# Designing a minibinder against a plasmid stabilization protein

The target is a plasmid stabilization protein from Actinomycetota.

Target sequence: MPIEYAPEAAAQLDALEQSADDQTWDAICDVLELIDQHPDSAQARREEITGSNGKRMWKVPVRSPSVDSLAVLWTRGSAGDYVVFVGVMPIAR

Starting minibinder sequence: SKPTAQEISRRFISLIAKPKNPEAASYLLRAANAVRRGDFEGAEEAAEIVKELSPEFREEIERIQRLIREAQ

Folding the sequences together gives this model.
């Protein structure tokens, strides 16, 4: 299934493409590829959260030495998989 | 100066929000990641599919493909 991008996530990616250092950008792209190629994997689904409309969503950390708490949030809809957020997400313990 | 793989990869991703055909976004991502790995043949293949799925991108994709050839 092809992965899609919500408008907000696409805008976040565009901004990060312009501002992120190369190492952080590579890590973002690696996570996006993981979700695109292996959406059923344990790694893509490691942290499940409930979205504002009760929808299942998954949070995947982006490991960056320069940006703390960077993550990708994605979900599965009837039309396919899509990324809903890319950015800094404070993690509640 | 010659374009870097990172610069070319970022150009593919700058289009990811824009395709009317959402399937093209996956091939833009594949092209970007192929370039980052030095797989320029794979990047060219994915870029051709983007042009088929989203003809509105043809000119920009052909510009990026020229950058791929310059980077080699």
């Amino acid at each position: 299934m092809p992965i899609e991008y919500a408008p907000e996530a696409a805008a976040q990616l565009d901004a990060l493409e312009q501002s992120a250092d190369d190492q952080t950008w590579d890590a973002i792209c690696d996570v996006l590829e993981l979700i695109d190629q292996h959406p059923d994997s344990a790694q893509a689904r490691r942290e499940e959260i409930t979205g504002s409309n009760g929808k299942r969503m998954w949070k995947v950390p982006v490991r960056s030495p320069s940006v703390d708490s960077l993550a990708v949030l994605w979900t599965r809809g009837s039309a396919g998989d899509y990324v809903v957020f890319v950015g800094v997400m404070p993690i509640a313990r | 100066s010659k374009p870097t793989a990172q610069e070319i990869s970022r150009r593919f991703i700058s289009l990811i929000a824009k395709p009317k055909n959402p399937e093209a976004a996956s091939y833009l991502l594949r092209a970007a990641n192929a370039v980052r790995r030095g797989d320029f043949e794979g990047a060219e293949e994915a870029a051709e599919i983007v042009k088929e799925l989203s003809p509105e991108f043809r000119e920009e994709i052909e510009r990026i493909q020229r950058l791929i050839r310059e980077a080699q």

Every structure and outcome here is a computed prediction, and nothing has been measured in a laboratory.

## Trial 1

Problem: What happens when E23Q removes a negative charge from the binder's second helix?

Solution: The replacement is predicted to be tolerated. Binder Glu23 rests against target Pro2, whereas Gln23 only grazes target Glu4. The binder shifts, trading contacts: its Ile16, for example, leaves target Tyr5 for Asp14. The gains and losses seem to cancel, and the starting design remains the parent sequence, the best so far, on which the next trial builds.

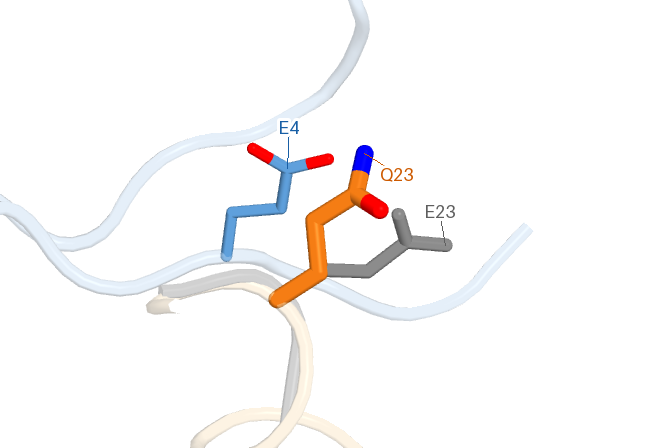
E23Q near target Glu4, with the old binder overlaid on the new pose, the old side chain gray, the new one orange and the target residue blue. These views use one predicted model apiece and draw its polar contacts as dashes; some don't hold up in repeat predictions, and the text doesn't count them.

## Trial 2

Problem: How does the second helix take L29Q, which makes a hydrophobic side chain polar?

Solution: Predicted binding is weaker. Binder Leu29 lies against target Leu32 and Asp36, but the glutamine variant cannot be placed reliably on the target. An amide is probably a poor partner for the target's leucine, since it would give up water to face a nonpolar surface. Leu29 stays.

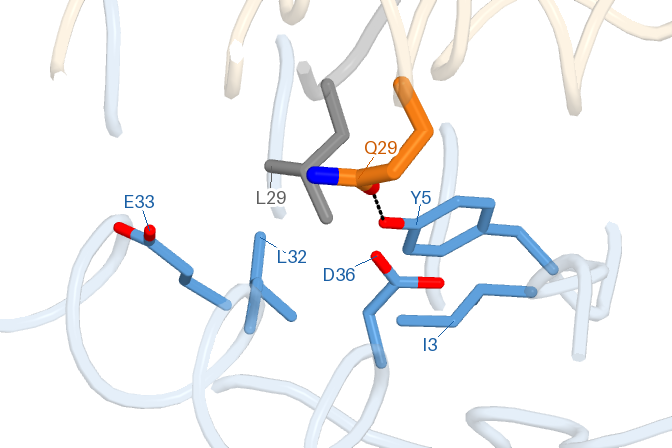
L29Q among target Ile3, Tyr5, Leu32, Glu33 and Asp36.

## Trial 3

Problem: Q6F puts an aromatic ring in the first helix. What is the effect?

Solution: It is predicted to weaken binding. Binder Gln6 sits against target Asp22, and with phenylalanine the binding arrangement becomes uncertain. A carboxylate likely prefers a polar neighbor to a ring that shields it from water. The parent sequence is unchanged.

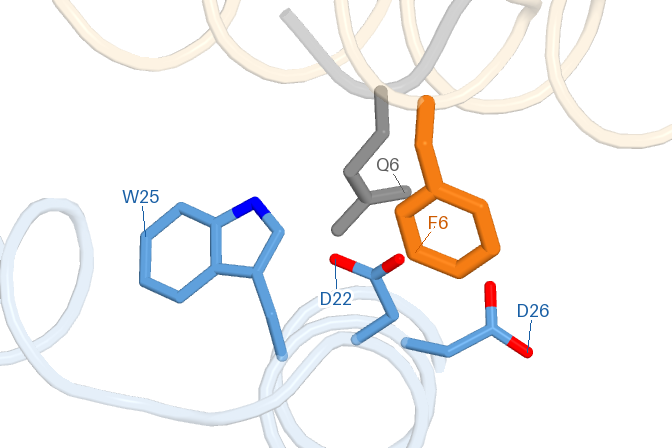
Q6F beside target Asp22, Trp25 and Asp26.

## Trial 4

Problem: What comes of combining Q6V in the first helix with E23W and A25Y in the second?

Solution: The variant is predicted to bind worse and is dropped. Binder Gln6, Glu23 and Ala25 meet target Asp22, Pro2 and Tyr5, respectively, while their replacements yield no dependable complex. The large rings may crowd the target's N-terminal loop, but no single replacement can be blamed.

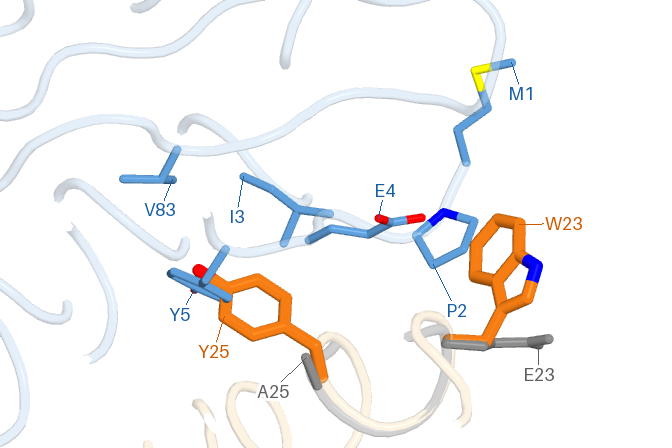
E23W and A25Y overlaid on the earlier pose, near target Pro2, Ile3, Glu4 and Tyr5.

## Trial 5

Problem: How does the design fare with R37N, a shorter, neutral side chain in the second helix?

Solution: The replacement is predicted to be damaging. Binder Arg37 forms a salt bridge with target Glu33, and asparagine has neither the charge nor the reach to reproduce it. That loss may be why the variant finds no convincing position. Arg37 is retained.

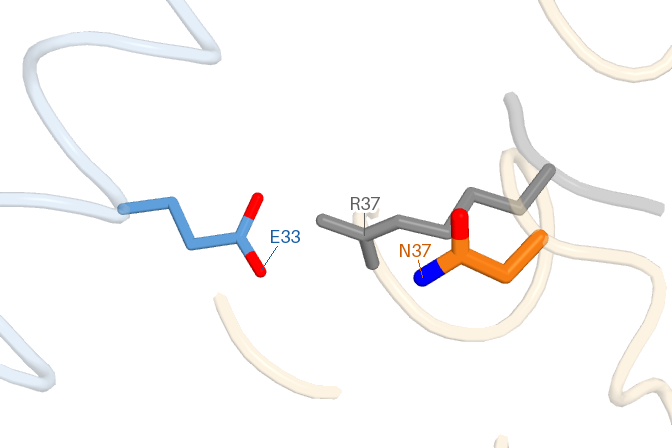
R37N opposite target Glu33.

## Trial 6

Problem: What comes of combining N33H in the second helix with F57L and R63E in the fourth?

Solution: Together they are predicted to strengthen binding greatly. Binder Asn33 simply leans on target Glu33, whereas His33 hydrogen-bonds to target Asp26 and Glu33 and rests against Cys29. With a nitrogen on each side of its ring, histidine is well shaped to span neighboring acids.

The binder also moves. Its Gln6 leaves target Asp22 to hydrogen-bond with the backbone of target Glu17 and Gln18, and its Ser9 gains a hydrogen bond to Glu17. Binder Arg10 lets go of the target backbone at Glu17 and Ala20.

Positions 57 and 63 make no lasting target contact before or after. His33 is thus the likeliest contributor, although the trial does not isolate it. All three replacements enter the parent sequence.

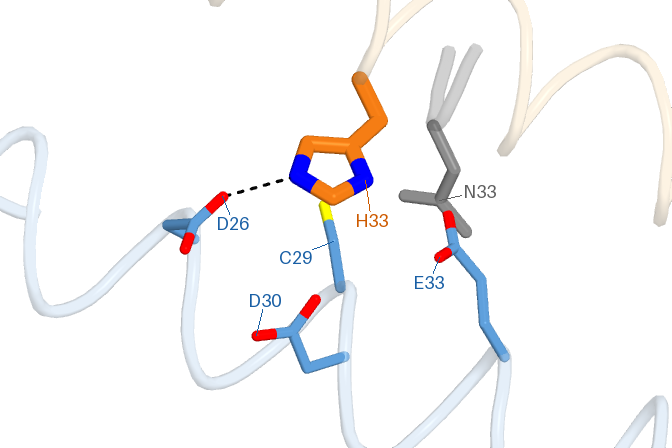
N33H facing target Asp26, Cys29, Asp30 and Glu33.

## Trial 7

Problem: A32S adds a hydroxyl to the second helix. What is the effect?

Solution: It is predicted to boost binding. Binder Ala32 has no consistent partner, but Ser32 hydrogen-bonds to target Trp25, presumably through the indole NH. Nearby, binder Leu29 gains packing against target Cys29, and binder His33 against target Asp26. Serine seems small enough to add a polar contact while letting the helices lie close. It is carried forward into the parent sequence.

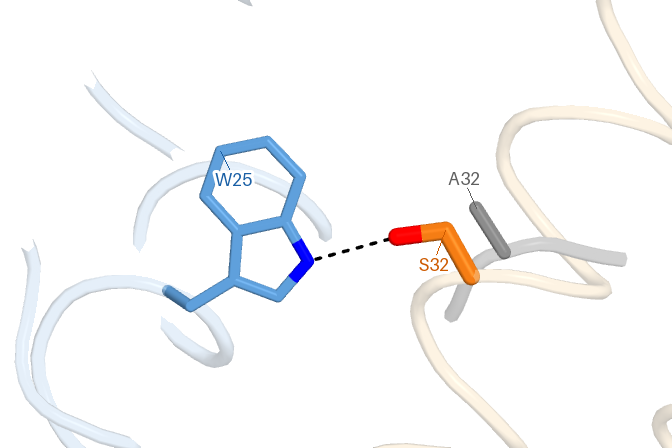
A32S next to target Trp25.

## Trial 8

Problem: What happens when S9T in the first helix accompanies L29F and R36G in the second?

Solution: Predicted binding is far weaker, and the set is discarded. In the parent sequence, binder Ser9 hydrogen-bonds to target Glu17, and binder Leu29 fits against target Cys29 and Leu32. Binder Arg36, originally paired with target Asp26 and Asp30, now forms salt bridges with target Glu17 and Asp22, hydrogen-bonds to the backbone of Glu17 and Ala20, and lies against Trp25.

The variant has no trustworthy placement. Glycine cannot supply any of the arginine's side-chain contacts, though added bulk at 9 and 29 may also matter.

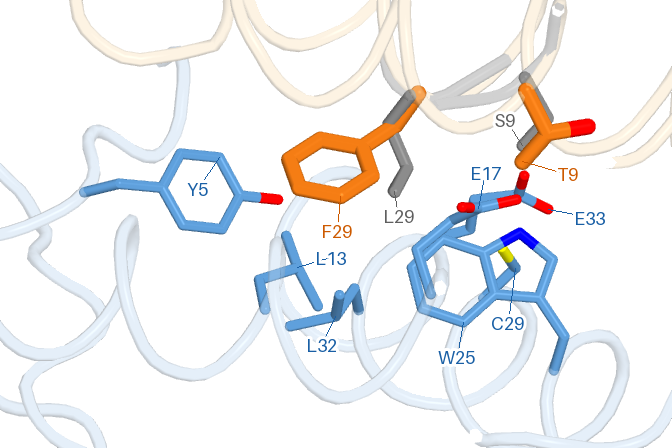
L29F and S9T overlaid on the earlier pose, with target Glu17, Trp25, Cys29 and Leu32.

## Trial 9

Problem: How does the binder respond to A17V in a loop, together with R36K and R37K in the second helix?

Solution: It is predicted to bind much worse, so none is kept. Binder Ala17 only brushes target Tyr5 and Ala10, and binder Arg37 now just skims target Asp26. The variant's contacts cannot be read with confidence. Suspicion falls on losing the heavily engaged Arg36, but this trial cannot separate the replacements.

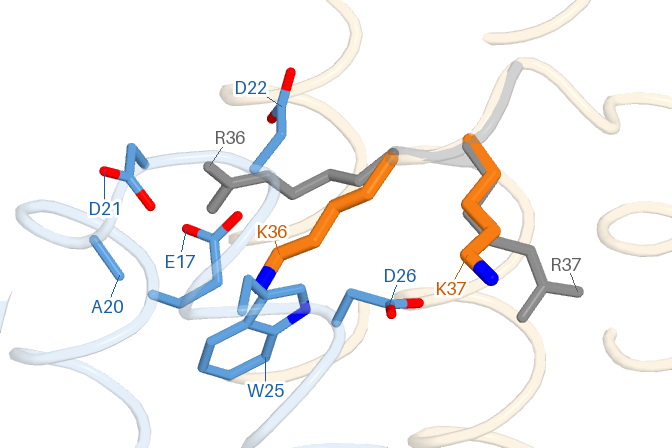
R36K and R37K overlaid on the earlier pose, near target Glu17, Ala20, Asp22, Trp25 and Asp26.

## Trial 10

Problem: What does S9Q, a longer polar side chain in the first helix, do?

Solution: It is predicted to diminish binding sharply. Binder Ser9 hydrogen-bonds to target Glu17, while the glutamine variant gives no well-defined complex. Glutamine can also donate hydrogen bonds, so the difficulty is probably length, with the gap suited to a short hydroxyl side chain. Ser9 remains.

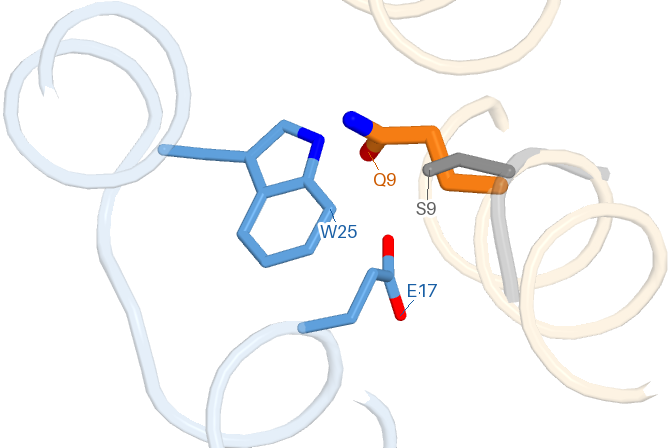
S9Q overlaid on the earlier pose, beside target Glu17 and Trp25.

## Trial 11

Problem: R30K exchanges one basic residue for another in the second helix. What follows?

Solution: Predicted binding is essentially unchanged. Arginine and lysine alike make only glancing contact with target Glu33 and Gln37, so little seems to depend on the shape of this charged group. The parent sequence keeps Arg30.

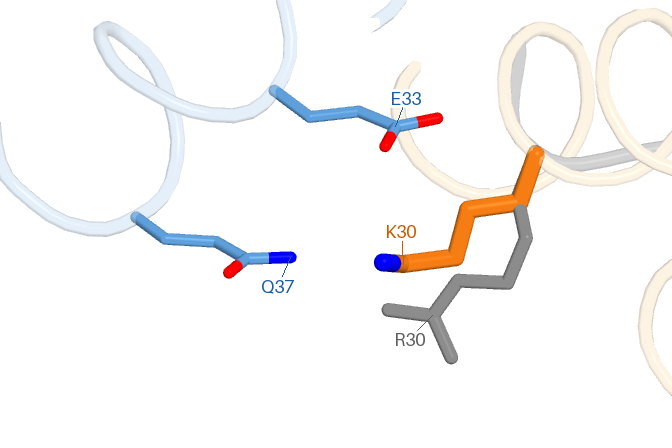
R30K near target Glu33 and Gln37.

## Trial 12

Problem: What is the joint effect of A25W, R36K and R37N, all in the second helix?

Solution: The set is predicted to be highly damaging and is left behind. Binder Ala25 sits against target Tyr5, where tryptophan may not fit. The other replacements alter binder Arg36, engaged around target Glu17 and Asp22, and binder Arg37, lightly touching target Asp26. With no reliable structure for the variant, their shares of the loss are unclear.

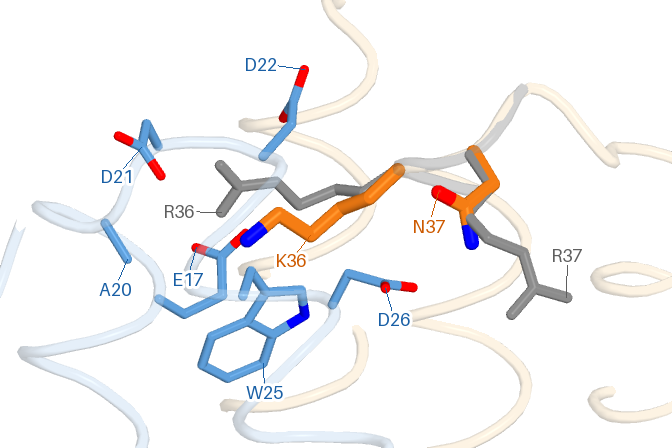
R36K and R37N overlaid on the earlier pose, with target Glu17, Ala20, Asp22, Trp25 and Asp26.

## Trial 13

Problem: I13V shortens a side chain in the first helix by one carbon. How does the design fare?

Solution: It is predicted to bind worse. Binder Ile13 and Val13 both nestle among target Leu13, Asp14, Glu17 and Trp25. Elsewhere, binder Pro22 loses its packing with target Pro2, and the backbone of binder Arg10 gains a hydrogen bond to target Glu17. These contacts do not clearly explain the result, though valine may fill the site less completely. Ile13 stays.

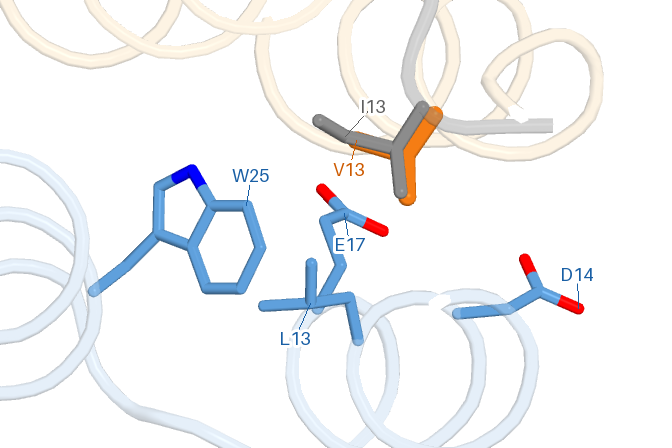
I13V among target Leu13, Asp14, Glu17 and Trp25.

## Trial 14

Problem: What happens when S32L places a larger, hydrophobic residue in the second helix?

Solution: Predicted binding is much weaker. Leucine cannot make the hydrogen bond from binder Ser32 to target Trp25, and the variant's position is unresolved. Alanine also lacks that bond yet is accommodated, which suggests that leucine's bulk is an additional problem. Ser32 is retained.

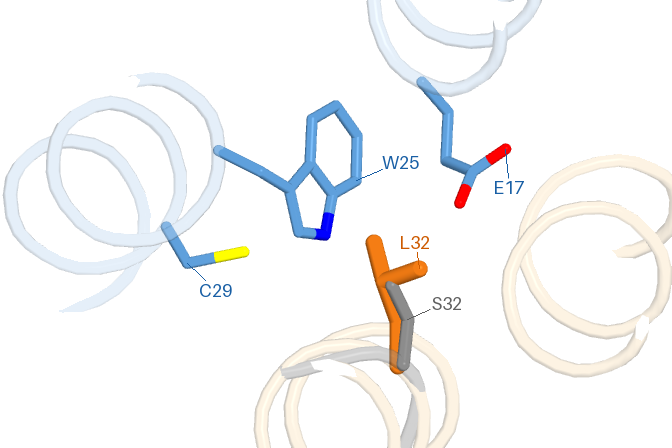
S32L overlaid on the earlier pose, near target Glu17, Trp25 and Cys29.

## Trial 15

Problem: How does the first helix take R10N, which removes a positive charge?

Solution: The replacement is predicted to be tolerated. In the parent sequence, binder Arg10 rests on target Gln18, whereas Asn10 hydrogen-bonds to target Asp14 and Glu17. The exchange appears even, a reminder that new hydrogen bonds need not bring a net gain. Arg10 remains.

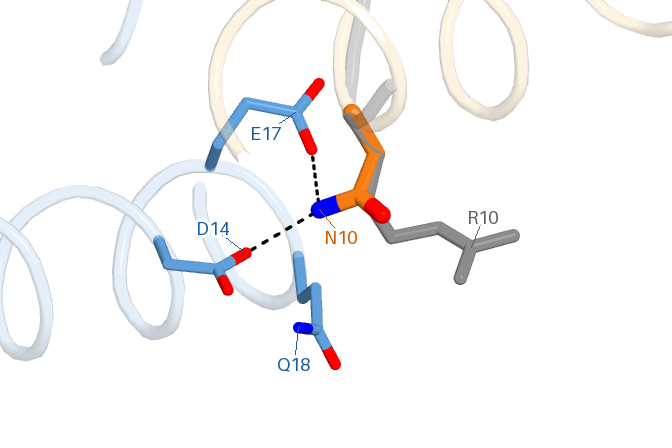
R10N with target Asp14, Glu17 and Gln18.

## Trial 16

Problem: What comes of S14E in the first helix, P19L in the following loop and H33R in the second helix?

Solution: The combination is predicted to weaken binding greatly and is not adopted. Binder Ser14 hardly reaches target Asp14, but Glu14 brings a like charge close to it. Position 19 has no stable target contact either way. Binder Arg33 trades histidine's hydrogen bonds for salt bridges with target Asp26, Asp30 and Glu33 and a bond to the Asp26 backbone, while still touching Cys29.

Meanwhile, binder Ile16, Ser26 and Leu29 lose their respective contacts with target Ala10, Asp36 and Cys29. Repulsion and a looser fit may outweigh the salt bridges, but the responsible replacement is not isolated.

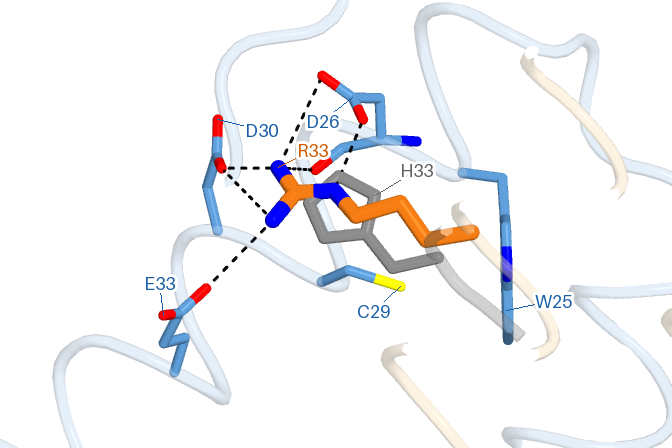
H33R facing target Trp25, Asp26, Cys29, Asp30 and Glu33.

## Trial 17

Problem: I13L swaps a first-helix residue for its isomer. What is the effect?

Solution: It is predicted to be severely damaging. Binder Ile13 fits among target Leu13, Asp14, Glu17 and Trp25, while the leucine variant cannot be positioned with any certainty. Valine, which shares isoleucine's branch at the beta carbon, keeps those contacts and costs less. The site therefore seems to favor both that branching and isoleucine's full size. The parent sequence stands.

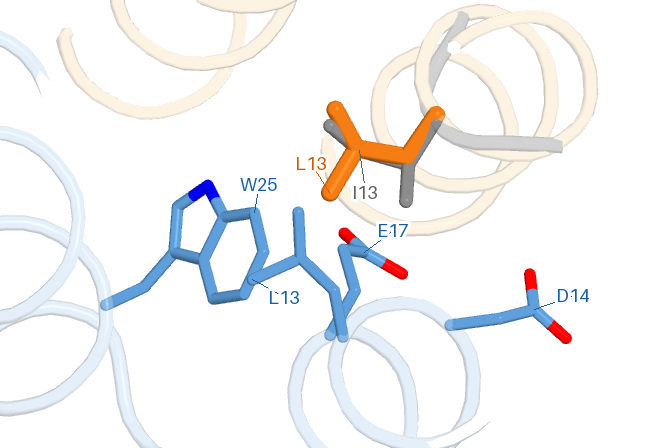
I13L overlaid on the earlier pose, among target Leu13, Asp14, Glu17 and Trp25.

## Trial 18

Problem: What does R36K, in the second helix, do on its own?

Solution: The variant is predicted to bind far worse, and no credible complex emerges. Lysine keeps the charge but lacks the flat guanidinium group that probably lets binder Arg36 engage target Glu17, Asp22 and the nearby backbone while lying against Trp25. This replacement alone could account for trials 9 and 12, although that does not clear its companions there. Arg36 stays.

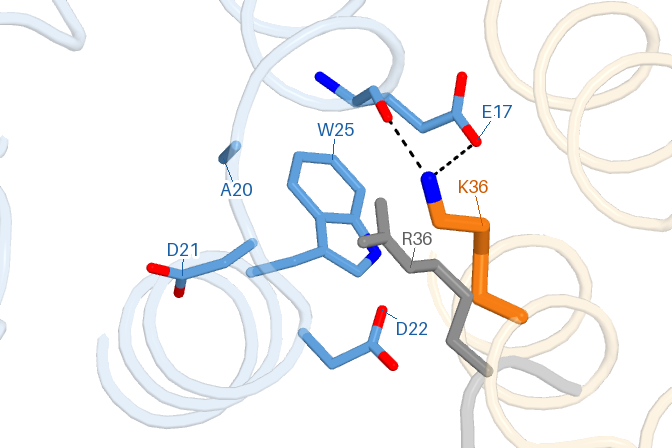
R36K overlaid on the earlier pose, with target Glu17, Ala20, Asp22 and Trp25.

## Trial 19

Problem: How does the same position respond to R36V, a short hydrophobic side chain?

Solution: Predicted binding is again much weaker, and the variant's placement is doubtful. Valine cannot reproduce the salt bridges or hydrogen bonds of binder Arg36, and any packing it might offer target Trp25 appears insufficient. The replacement is dropped.

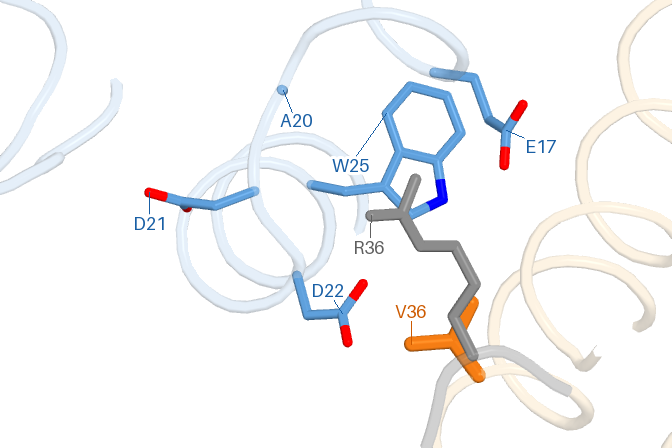
R36V overlaid on the earlier pose, near target Glu17, Ala20, Asp22 and Trp25.

## What this target wants from a binder

The best design overall carries A32S, N33H, F57L and R63E. It is predicted to bind far better than the starting design, with a confidently modelled interface.

Final sequence: SKPTAQEISRRFISLIAKPKNPEAASYLLRASHAVRRGDFEGAEEAAEIVKELSPELREEIEEIQRLIREAQ

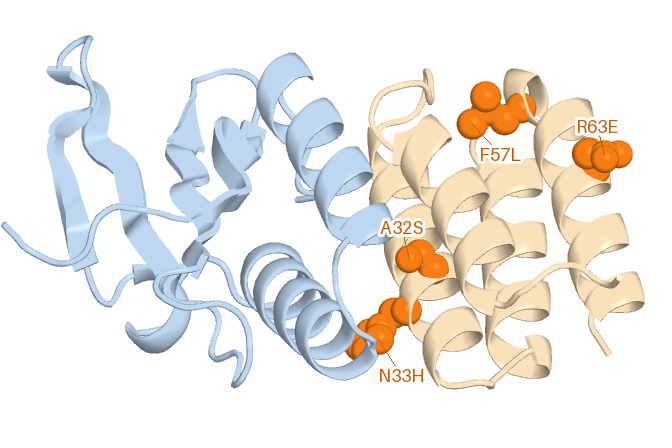
The final complex, with the target pale blue, the binder pale orange and the side chains changed by A32S, N33H, F57L and R63E as orange spheres.

The predictions favor a binder that fits closely around target Trp25 and Glu17. That means arginine at binder position 36 to engage acids and backbone together, isoleucine at 13 for well-matched packing, and small serines at 9 and 32 for short hydrogen bonds. Histidine at 33, spanning target Asp26 and Glu33, belongs to the favored design, although its benefit is seen only alongside the fourth-helix replacements.

Around this center, the predictions favor hydrophobic leucine at binder position 29, against target Cys29 and Leu32, and polar glutamine at 6. Binder Ile16, Pro22 and Ala25 cover the target's N-terminal region, and binder Ser26 hydrogen-bonds to target Asp36, though none is tested alone. Binder positions 10 and 30 accept the polar replacements tried, as does 23 in the starting design.

The predictions disfavor bulk at binder positions 9 and 32, and even conservative replacements at 13 and 36. More tentatively, they argue against large rings at 25 and an acid beside target Asp14. Although this target surface is acidic, positive charge alone does not appear to be enough: the favored side chains also have the length and shape to fit their sites.